Interviewer: The target is a fluoroacetyl-CoA-specific thioesterase-like domain-containing protein.

Target sequence: MTEPSVRPLAPGLKHSQSIVVTADLTPAHLRGDPIRVLATPEMIRLIEQTAIECVAPHLGPGQTTVGTRVDVAHLAATPEGMTVTVSVELIEVDRRRLGFRVEVRDELDEVARGTHERFVVDGAQRLPRLQDKVARWKGR

Starting minibinder: DDDEEISMTIRLRLPGISFVGTETIPESDIDAFEKFFNKALEFLEKAAEKYAEEGDEEAAKLAKEYKENLESAKEAYIEYLKERNQ

Backbone model:
Amino acid sequence: MTEPSVRPLAPGLKHSQSIVVTADLTPAHLRGDPIRVLATPEMIRLIEQTAIECVAPHLGPGQTTVGTRVDVAHLAATPEGMTVTVSVELIEVDRRRLGFRVEVRDELDEVARGTHERFVVDGAQRLPRLQDKVARWKGR
Amino acid sequence: DDDEEISMTIRLRLPGISFVGTETIPESDIDAFEKFFNKALEFLEKAAEKYAEEGDEEAAKLAKEYKENLESAKEAYIEYLKERNQ
């Protein structure tokens, strides 16, 4: 029995996520409004999550990605209770830099479009730099 | 290539229960996408029935509303896929 083939980390990978906009995804400053909507920061979190999931199966052991740029326009409001779908496509791989096209739609409208960039990192290689920064912060 | 795969996750949260499904489906396989959405719709239907049996009318109503909205999202996504395949 052969192992299932995993596509390499290359342009063309696509991932979508559909979720219902729940109250916790609406802005705190609008909690008193009669109709609450998906908050932009929460939409951005969903975009990052979708991109993370898109490439995670194609990374090596100990690797993950970190977000380095988000360039999206939030074009329409999505009321609480509606389903929103975030779709990403990996369109560029430049060494460890990953570029994604982003599309967000709800049941009626285009909600957002743009791009997102992530950088592949290895936890073991990253840890010493973080430890150094913590030490400098604490005066060590 | 129009027959590239899309991995897709559907996440649903209701009082006390949740659904998370992930499948990787060729873009051209409209029937497989429809079946995938239908699994989540079946989850919502069963959740509504369970809440009603427990006497939780608010949660039952919520599950039914989510099912209606997810049906609409399924139709919108299927139309999107059909346009891409042309």
């Amino acid at each position: 029995m052969t192992e299932p083939s995993v596509r390499p980390l290359a342009p063309g990978l696509k991932h979508s996520q559909s979720i219902v906009v729940t109250a916790d995804l609406t802005p705190a400053h609008l909690r008193g409004d009669p109709i609450r909507v998906l908050a932009t920061p929460e939409m951005i979190r969903l975009i990052e999550q979708t991109a993370i999931e898109c490439v995670a199966p194609h990374l090596g052991p100990g690797q993950t990605t970190v977000g380095t740029r988000v360039d999206v326009a939030h074009l329409a409001a999505t009321p609480e209770g509606m389903t929103v779908t975030v779709s990403v496509e990996l369109i560029e791989v430049d060494r460890r830099r990953l570029g994604f096209r982003v599309e967000v739609r709800d049941e009626l409208d285009e909600v957002a479009r743009g791009t997102h960039e992530r950088f592949v990192v290895d936890g073991a290689q990253r840890l010493p730099r973080l430890q150094d920064k913590v030490a400098r912060w604490k005066g060590r | 290539d129009d027959d590239e795969e899309i991995s897709m996750t559907i996440r649903l949260r209701l009082p006390g229960i949740s659904f998370v499904g992930t499948e990787t489906i060729p873009e051209s396989d409209i029937d497989a996408f429809e079946k995938f959405f239908n699994k989540a719709l079946e989850f919502l239907e069963k959740a509504a029935e369970k809440y009603a049996e427990e006497g939780d009318e608010e949660a039952a109503k919520l599950a039914k509303e989510y099912k209606e909205n997810l049906e609409s999202a399924k139709e919108a996504y299927i139309e999107y896929l059909k346009e891409r395949n042309q």

Designer: None of these binders has been made or tested; structures and binding effects alike are computed.

Interviewer: Can I order the binder mutant S7→H, I10→H, R11→Y without losing binding? S7 pairs backbones with target K14 and S16, I10 grazes target S18, and R11 salt-bridges target E53.

Designer: No, predicted binding drops sharply, and no reliable pose emerges. Tyrosine cannot keep that salt bridge, though either histidine may also hurt.

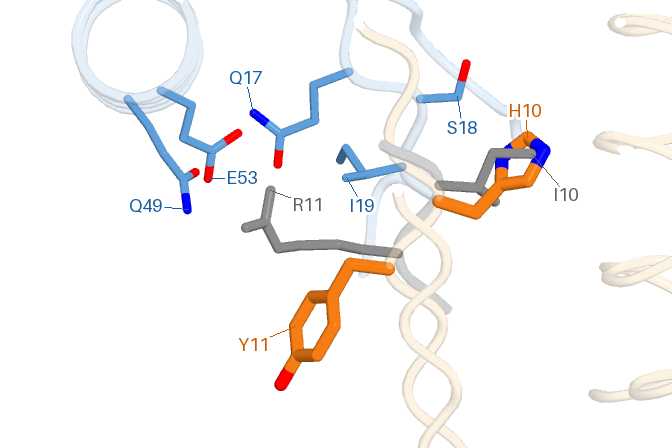
R11→Y and I10→H laid onto the earlier pose, with old side chains gray, new ones orange, and target Q17, S18 and E53 blue. Each close-up shows one of several predicted models, with close polar atoms joined by dashes; the text follows the consensus of the predictions, so the two can differ.

Interviewer: What would you expect from E5→N, Y77→F and R84→A? E5 and R84 lie near target K14, and Y77 brushes target S16.

Designer: Probably weaker binding than the start. The pose becomes uncertain, so the contacts cannot tell us which edit matters.

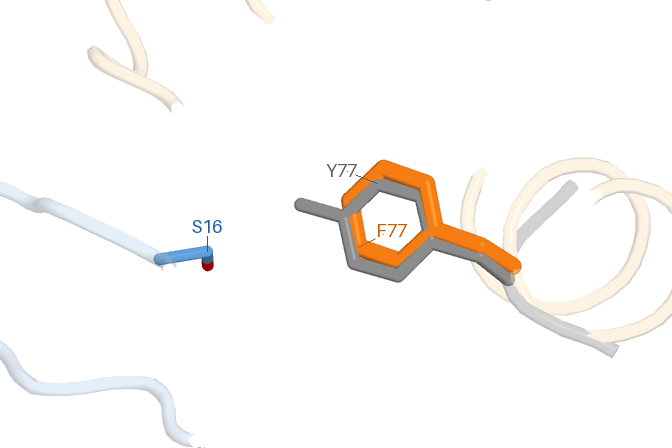
Y77→F beside target S16.

Interviewer: Briefly, S72→K and binding? This second-helix serine rests against target E107.

Designer: It greatly impairs predicted binding, leaving no dependable pose. Despite the opposite charges, lysine may be too long for this spot.

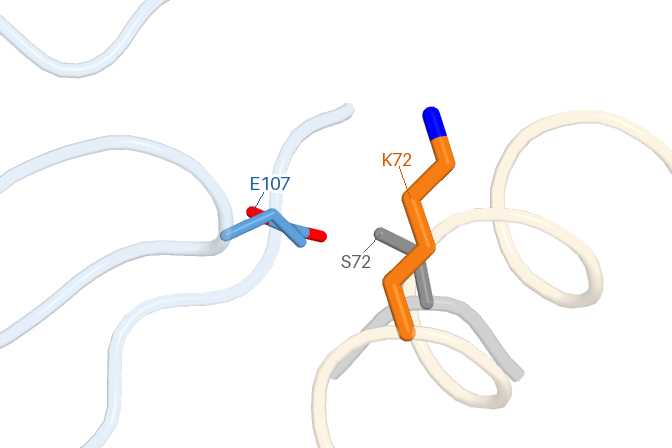
S72→K beside target E107.

Interviewer: L70, on the same helix, only grazes target T83. Can I safely order L70→F?

Designer: Yes, binding is expected to improve, making this the best design so far. Phenylalanine settles against target T83, probably filling space that leucine leaves open. Binder L12 also meets target V20, and binder A73 replaces S72 against target E107.

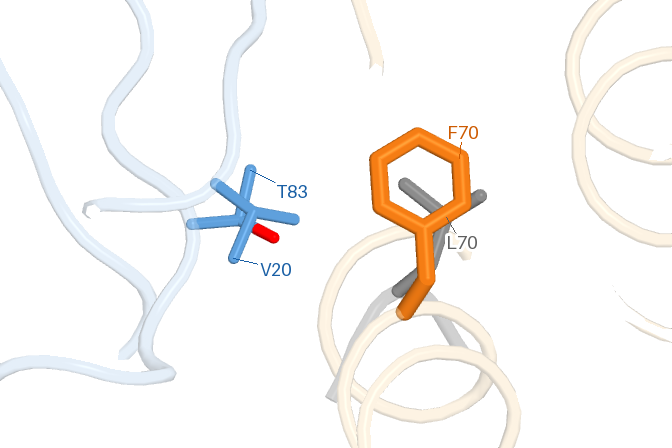
L70→F with target V20 and T83.

Interviewer: With F70 kept, what should T9→N do? T9 hydrogen-bonds to target H15 and pairs backbones with target S16 and S18.

Designer: Predicted binding weakens greatly, with no clear pose. Threonine's branched side chain favors strands, so asparagine may destabilize the pairing.

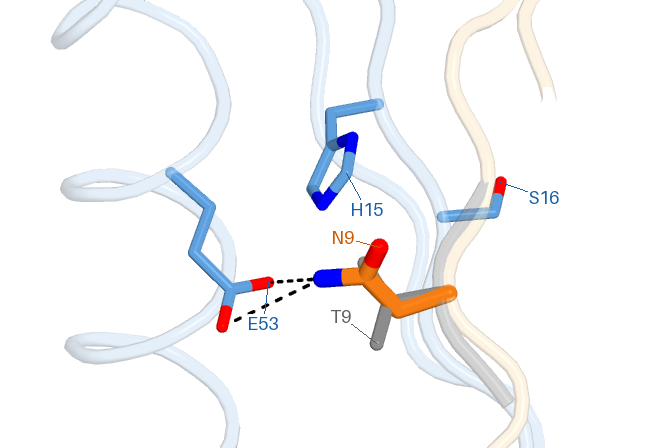
T9→N with target H15, S16 and E53.

Interviewer: Y80 sits on the second helix against target R105. Y80→W and binding?

Designer: It improves predicted binding and joins F70 in the best design so far. Tryptophan lies across target S87, E103 and R105 and hydrogen-bonds to E103. Its broader ring and NH donor seem to suit this polar surface.

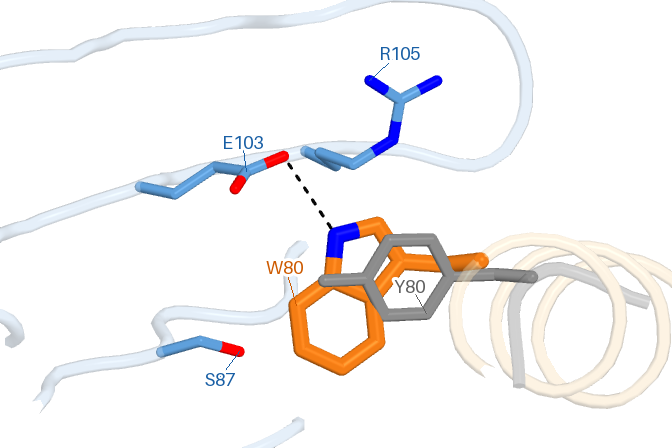
Y80→W with target S87, E103 and R105.

Interviewer: Can I order R11→M, R13→A and F37→Y without worry? R11 bonds to target Q17 and E53, R13 to target T22 and D24, and F37 skims target S18.

Designer: No, expect a steep drop in binding. The mutant cannot be placed reliably. Removing both arginines' salt bridges is a plausible cause, though no edit is isolated.

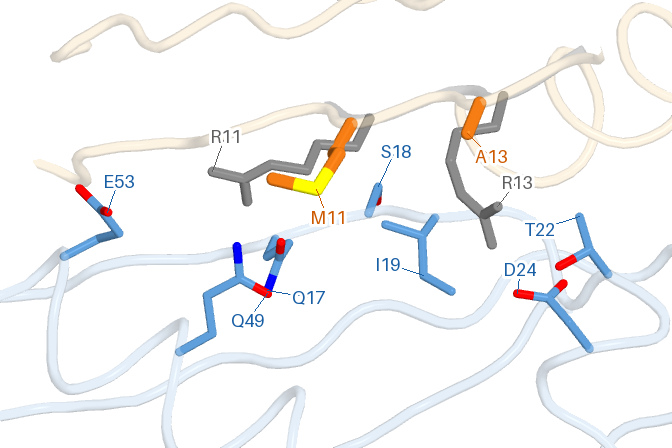
R11→M and R13→A with target Q17, T22, D24 and E53.

Interviewer: What do you expect of M8→L, R11→A and W80→Y? M8 touches target S16, R11 pairs with target E53, and W80 covers target S87, E103 and R105.

Designer: Probably much weaker binding. The pose is unresolved, but alanine cannot form the salt bridge, and tyrosine reverses an earlier gain.

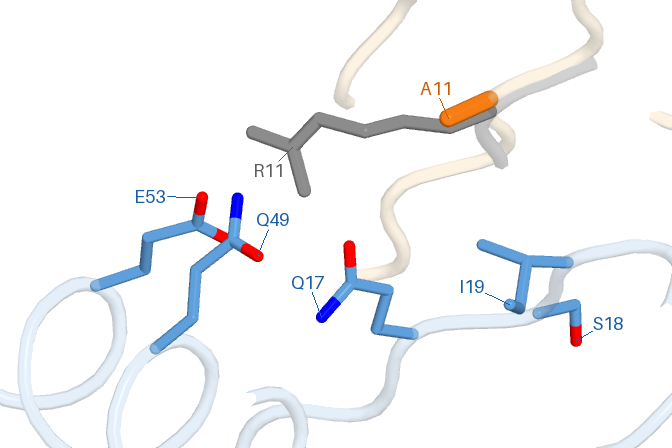
R11→A with target Q17, S18 and E53.

Interviewer: And R11→A with W80→Y again, now alongside A60→L and Y66→F? A60 has no lasting target contact, while Y66 leans on target V20.

Designer: They severely impair modelled binding, again without a trustworthy pose. The repeated edits are suspects, but the others are not cleared.

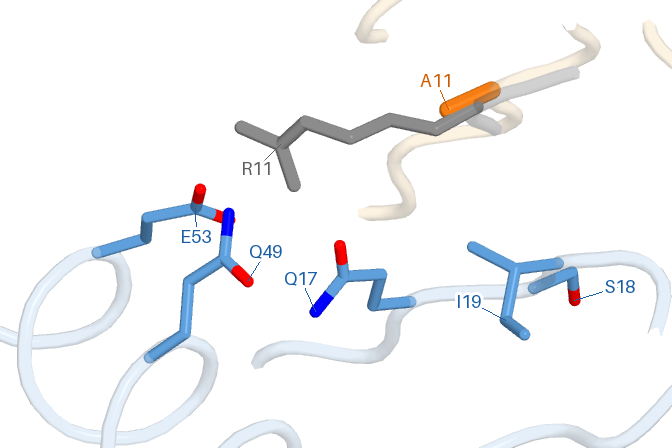
R11→A with target Q17, I19 and E53.

Interviewer: Is E4→T, M8→Y, T9→H, N69→H safe to order? Those residues contact target K14, S16, H15 and the G81 backbone, respectively.

Designer: No, predicted binding falls steeply. Without a credible pose, I can only suggest that two new rings crowd the paired strands, or that E4's salt bridge is missed.

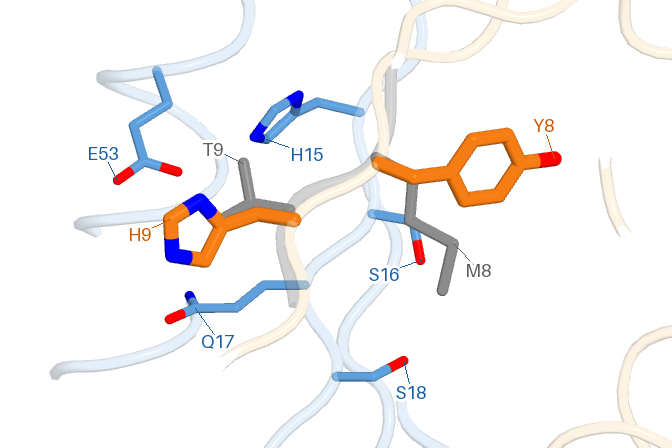
T9→H and M8→Y with target H15, S16 and S18.

Interviewer: What would I6→V, M8→L and R11→K do? I6 touches target K14 and H15, M8 target S16, and R11 target Q17 and E53.

Designer: Probably weaken binding. Lysine keeps the hydrogen bonds and salt bridge, and leucine still meets target S16, but valine loses target H15. Keeping the charge may preserve the pose while the packing suffers.

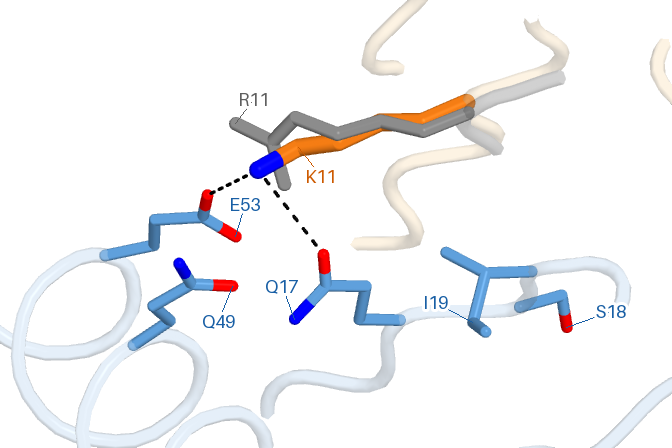
R11→K with target Q17, I19 and E53.

Interviewer: Briefly, S7→T, A76→I and W80→H? S7 hydrogen-bonds to target H15, A76 touches target E107, and W80 spans target S87, E103 and R105.

Designer: They greatly impair predicted binding. Threonine keeps the strand pairing but loses the side-chain bond, and isoleucine stays against target E107. Histidine hardly reaches target R105, so losing tryptophan's coverage looks the likeliest cause.

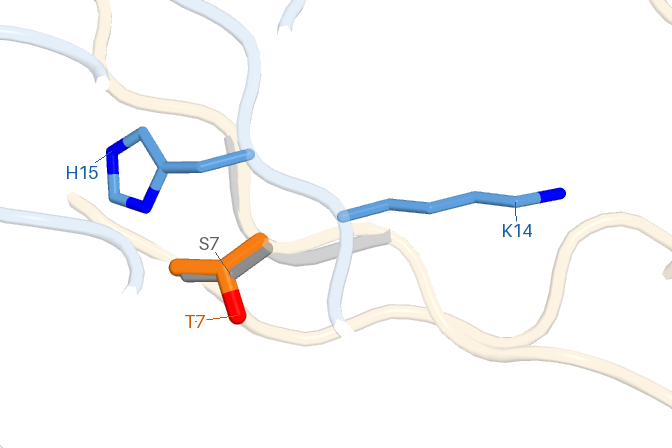
S7→T with target K14 and H15.

Interviewer: F37, on the first helix, just brushes target S18. Can I order F37→G without losing binding?

Designer: No, binding likely drops. Glycine makes no steady contact, and binder R13 and Y77 lose hydrogen bonds to target T22 and S16. The ring may brace the fold behind the interface.

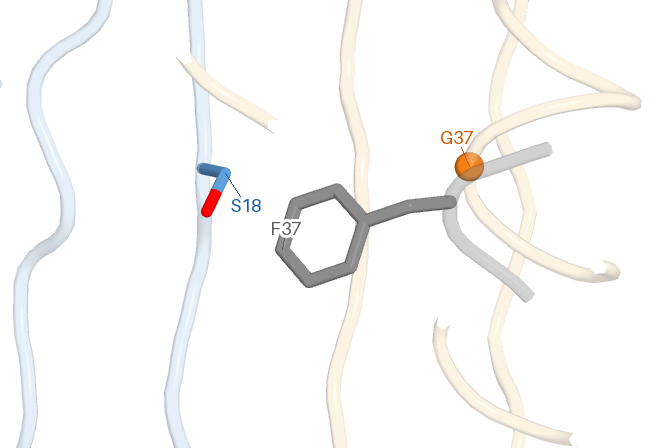
F37→G beside target S18.

Interviewer: What is your expectation for E4→N, S7→Q, R11→N and A76→N? Their partners include target K14, H15, E53 and E107, respectively.

Designer: Much weaker predicted binding. Binder Q7 and N76 gain hydrogen bonds to the backbones of target E53 and D106, but the salt bridges from positions 4 and 11 vanish. The new bonds apparently cannot compensate.

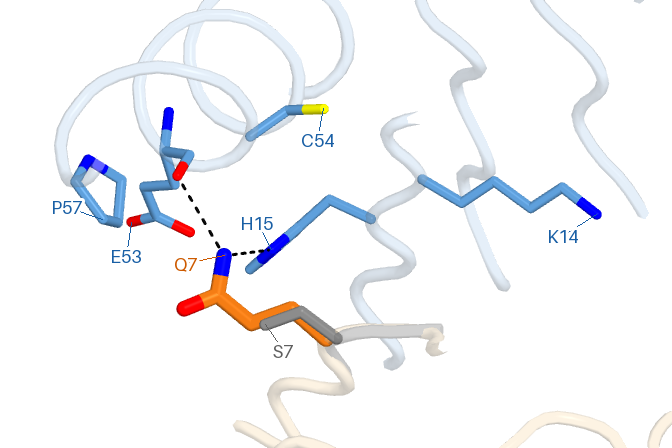
S7→Q with target K14, H15 and E53.

Interviewer: S7→T, F37→Y, K61→E and binding? S7 bonds to target H15, F37 skims target S18, and K61 has no stable target partner.

Designer: They improve predicted binding, and all enter the best design so far. Tyrosine hydrogen-bonds to target S18, while threonine trades hydrogen bonding to target H15 for packing. Adding a hydroxyl while keeping the ring may help, though the credit cannot be divided.

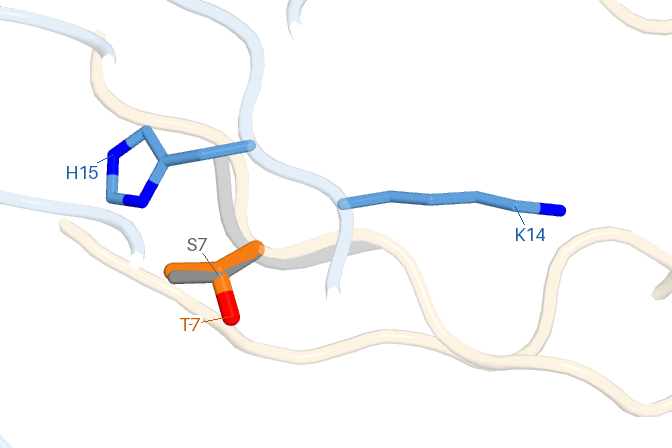
S7→T beside target K14 and H15.

Interviewer: Can I add D2→E, A40→G, E65→M and S72→D without losing binding? Only S72 reaches the target, lightly, at E107.

Designer: Yes, binding is predicted to improve, so these stay. Binder M65 grazes target G81 and D72 rests on target E107, while binder Y37 and Y66 gain packing against target S18 and G81. The contacts don't explain why the neighboring acids are tolerated, or which edit helps.

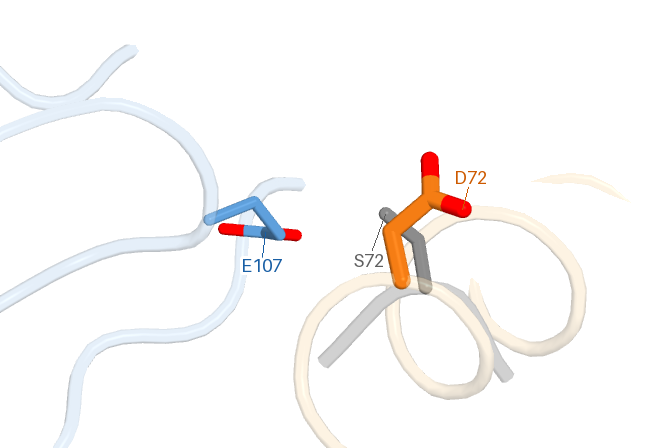
S72→D beside target E107.

Interviewer: Which design is best overall?

Designer: That one, predicted to bind far better than the start. It carries D2→E, S7→T, F37→Y, A40→G, K61→E, E65→M, L70→F, S72→D and Y80→W.

Final sequence: DEDEEITMTIRLRLPGISFVGTETIPESDIDAFEKFYNKGLEFLEKAAEKYAEEGDEEAAELAKMYKENFEDAKEAYIEWLKERNQ

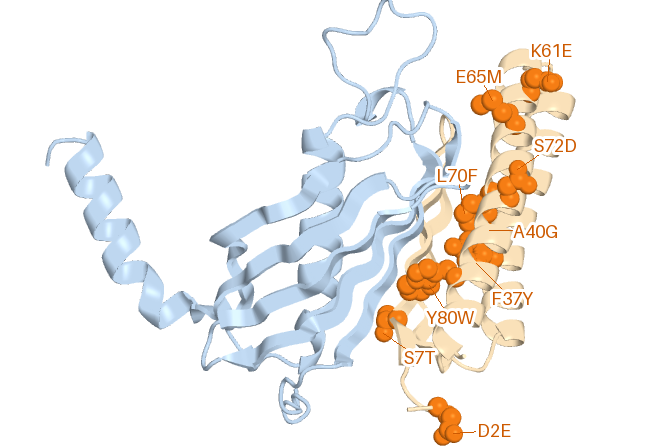
The final complex, with the target pale blue, the binder pale orange, and side chains that differ from the start as orange spheres.

Interviewer: What does this target want from a binder?

Designer: The predictions favor a strand paired with target K14 through S18, with serine or threonine at binder position 7, threonine at 9, and arginines at 11 and 13 facing target E53 and D24. From the binder's helices they favor aromatics: F70 against target T83, W80 at target S87, E103 and R105, and probably Y37 bonding to target S18.

They disfavor asparagine at binder position 9, glycine at 37 and lysine at 72. Removing the charge at 11 or shrinking W80 also looks costly, although the evidence for position 11 comes only from combined edits.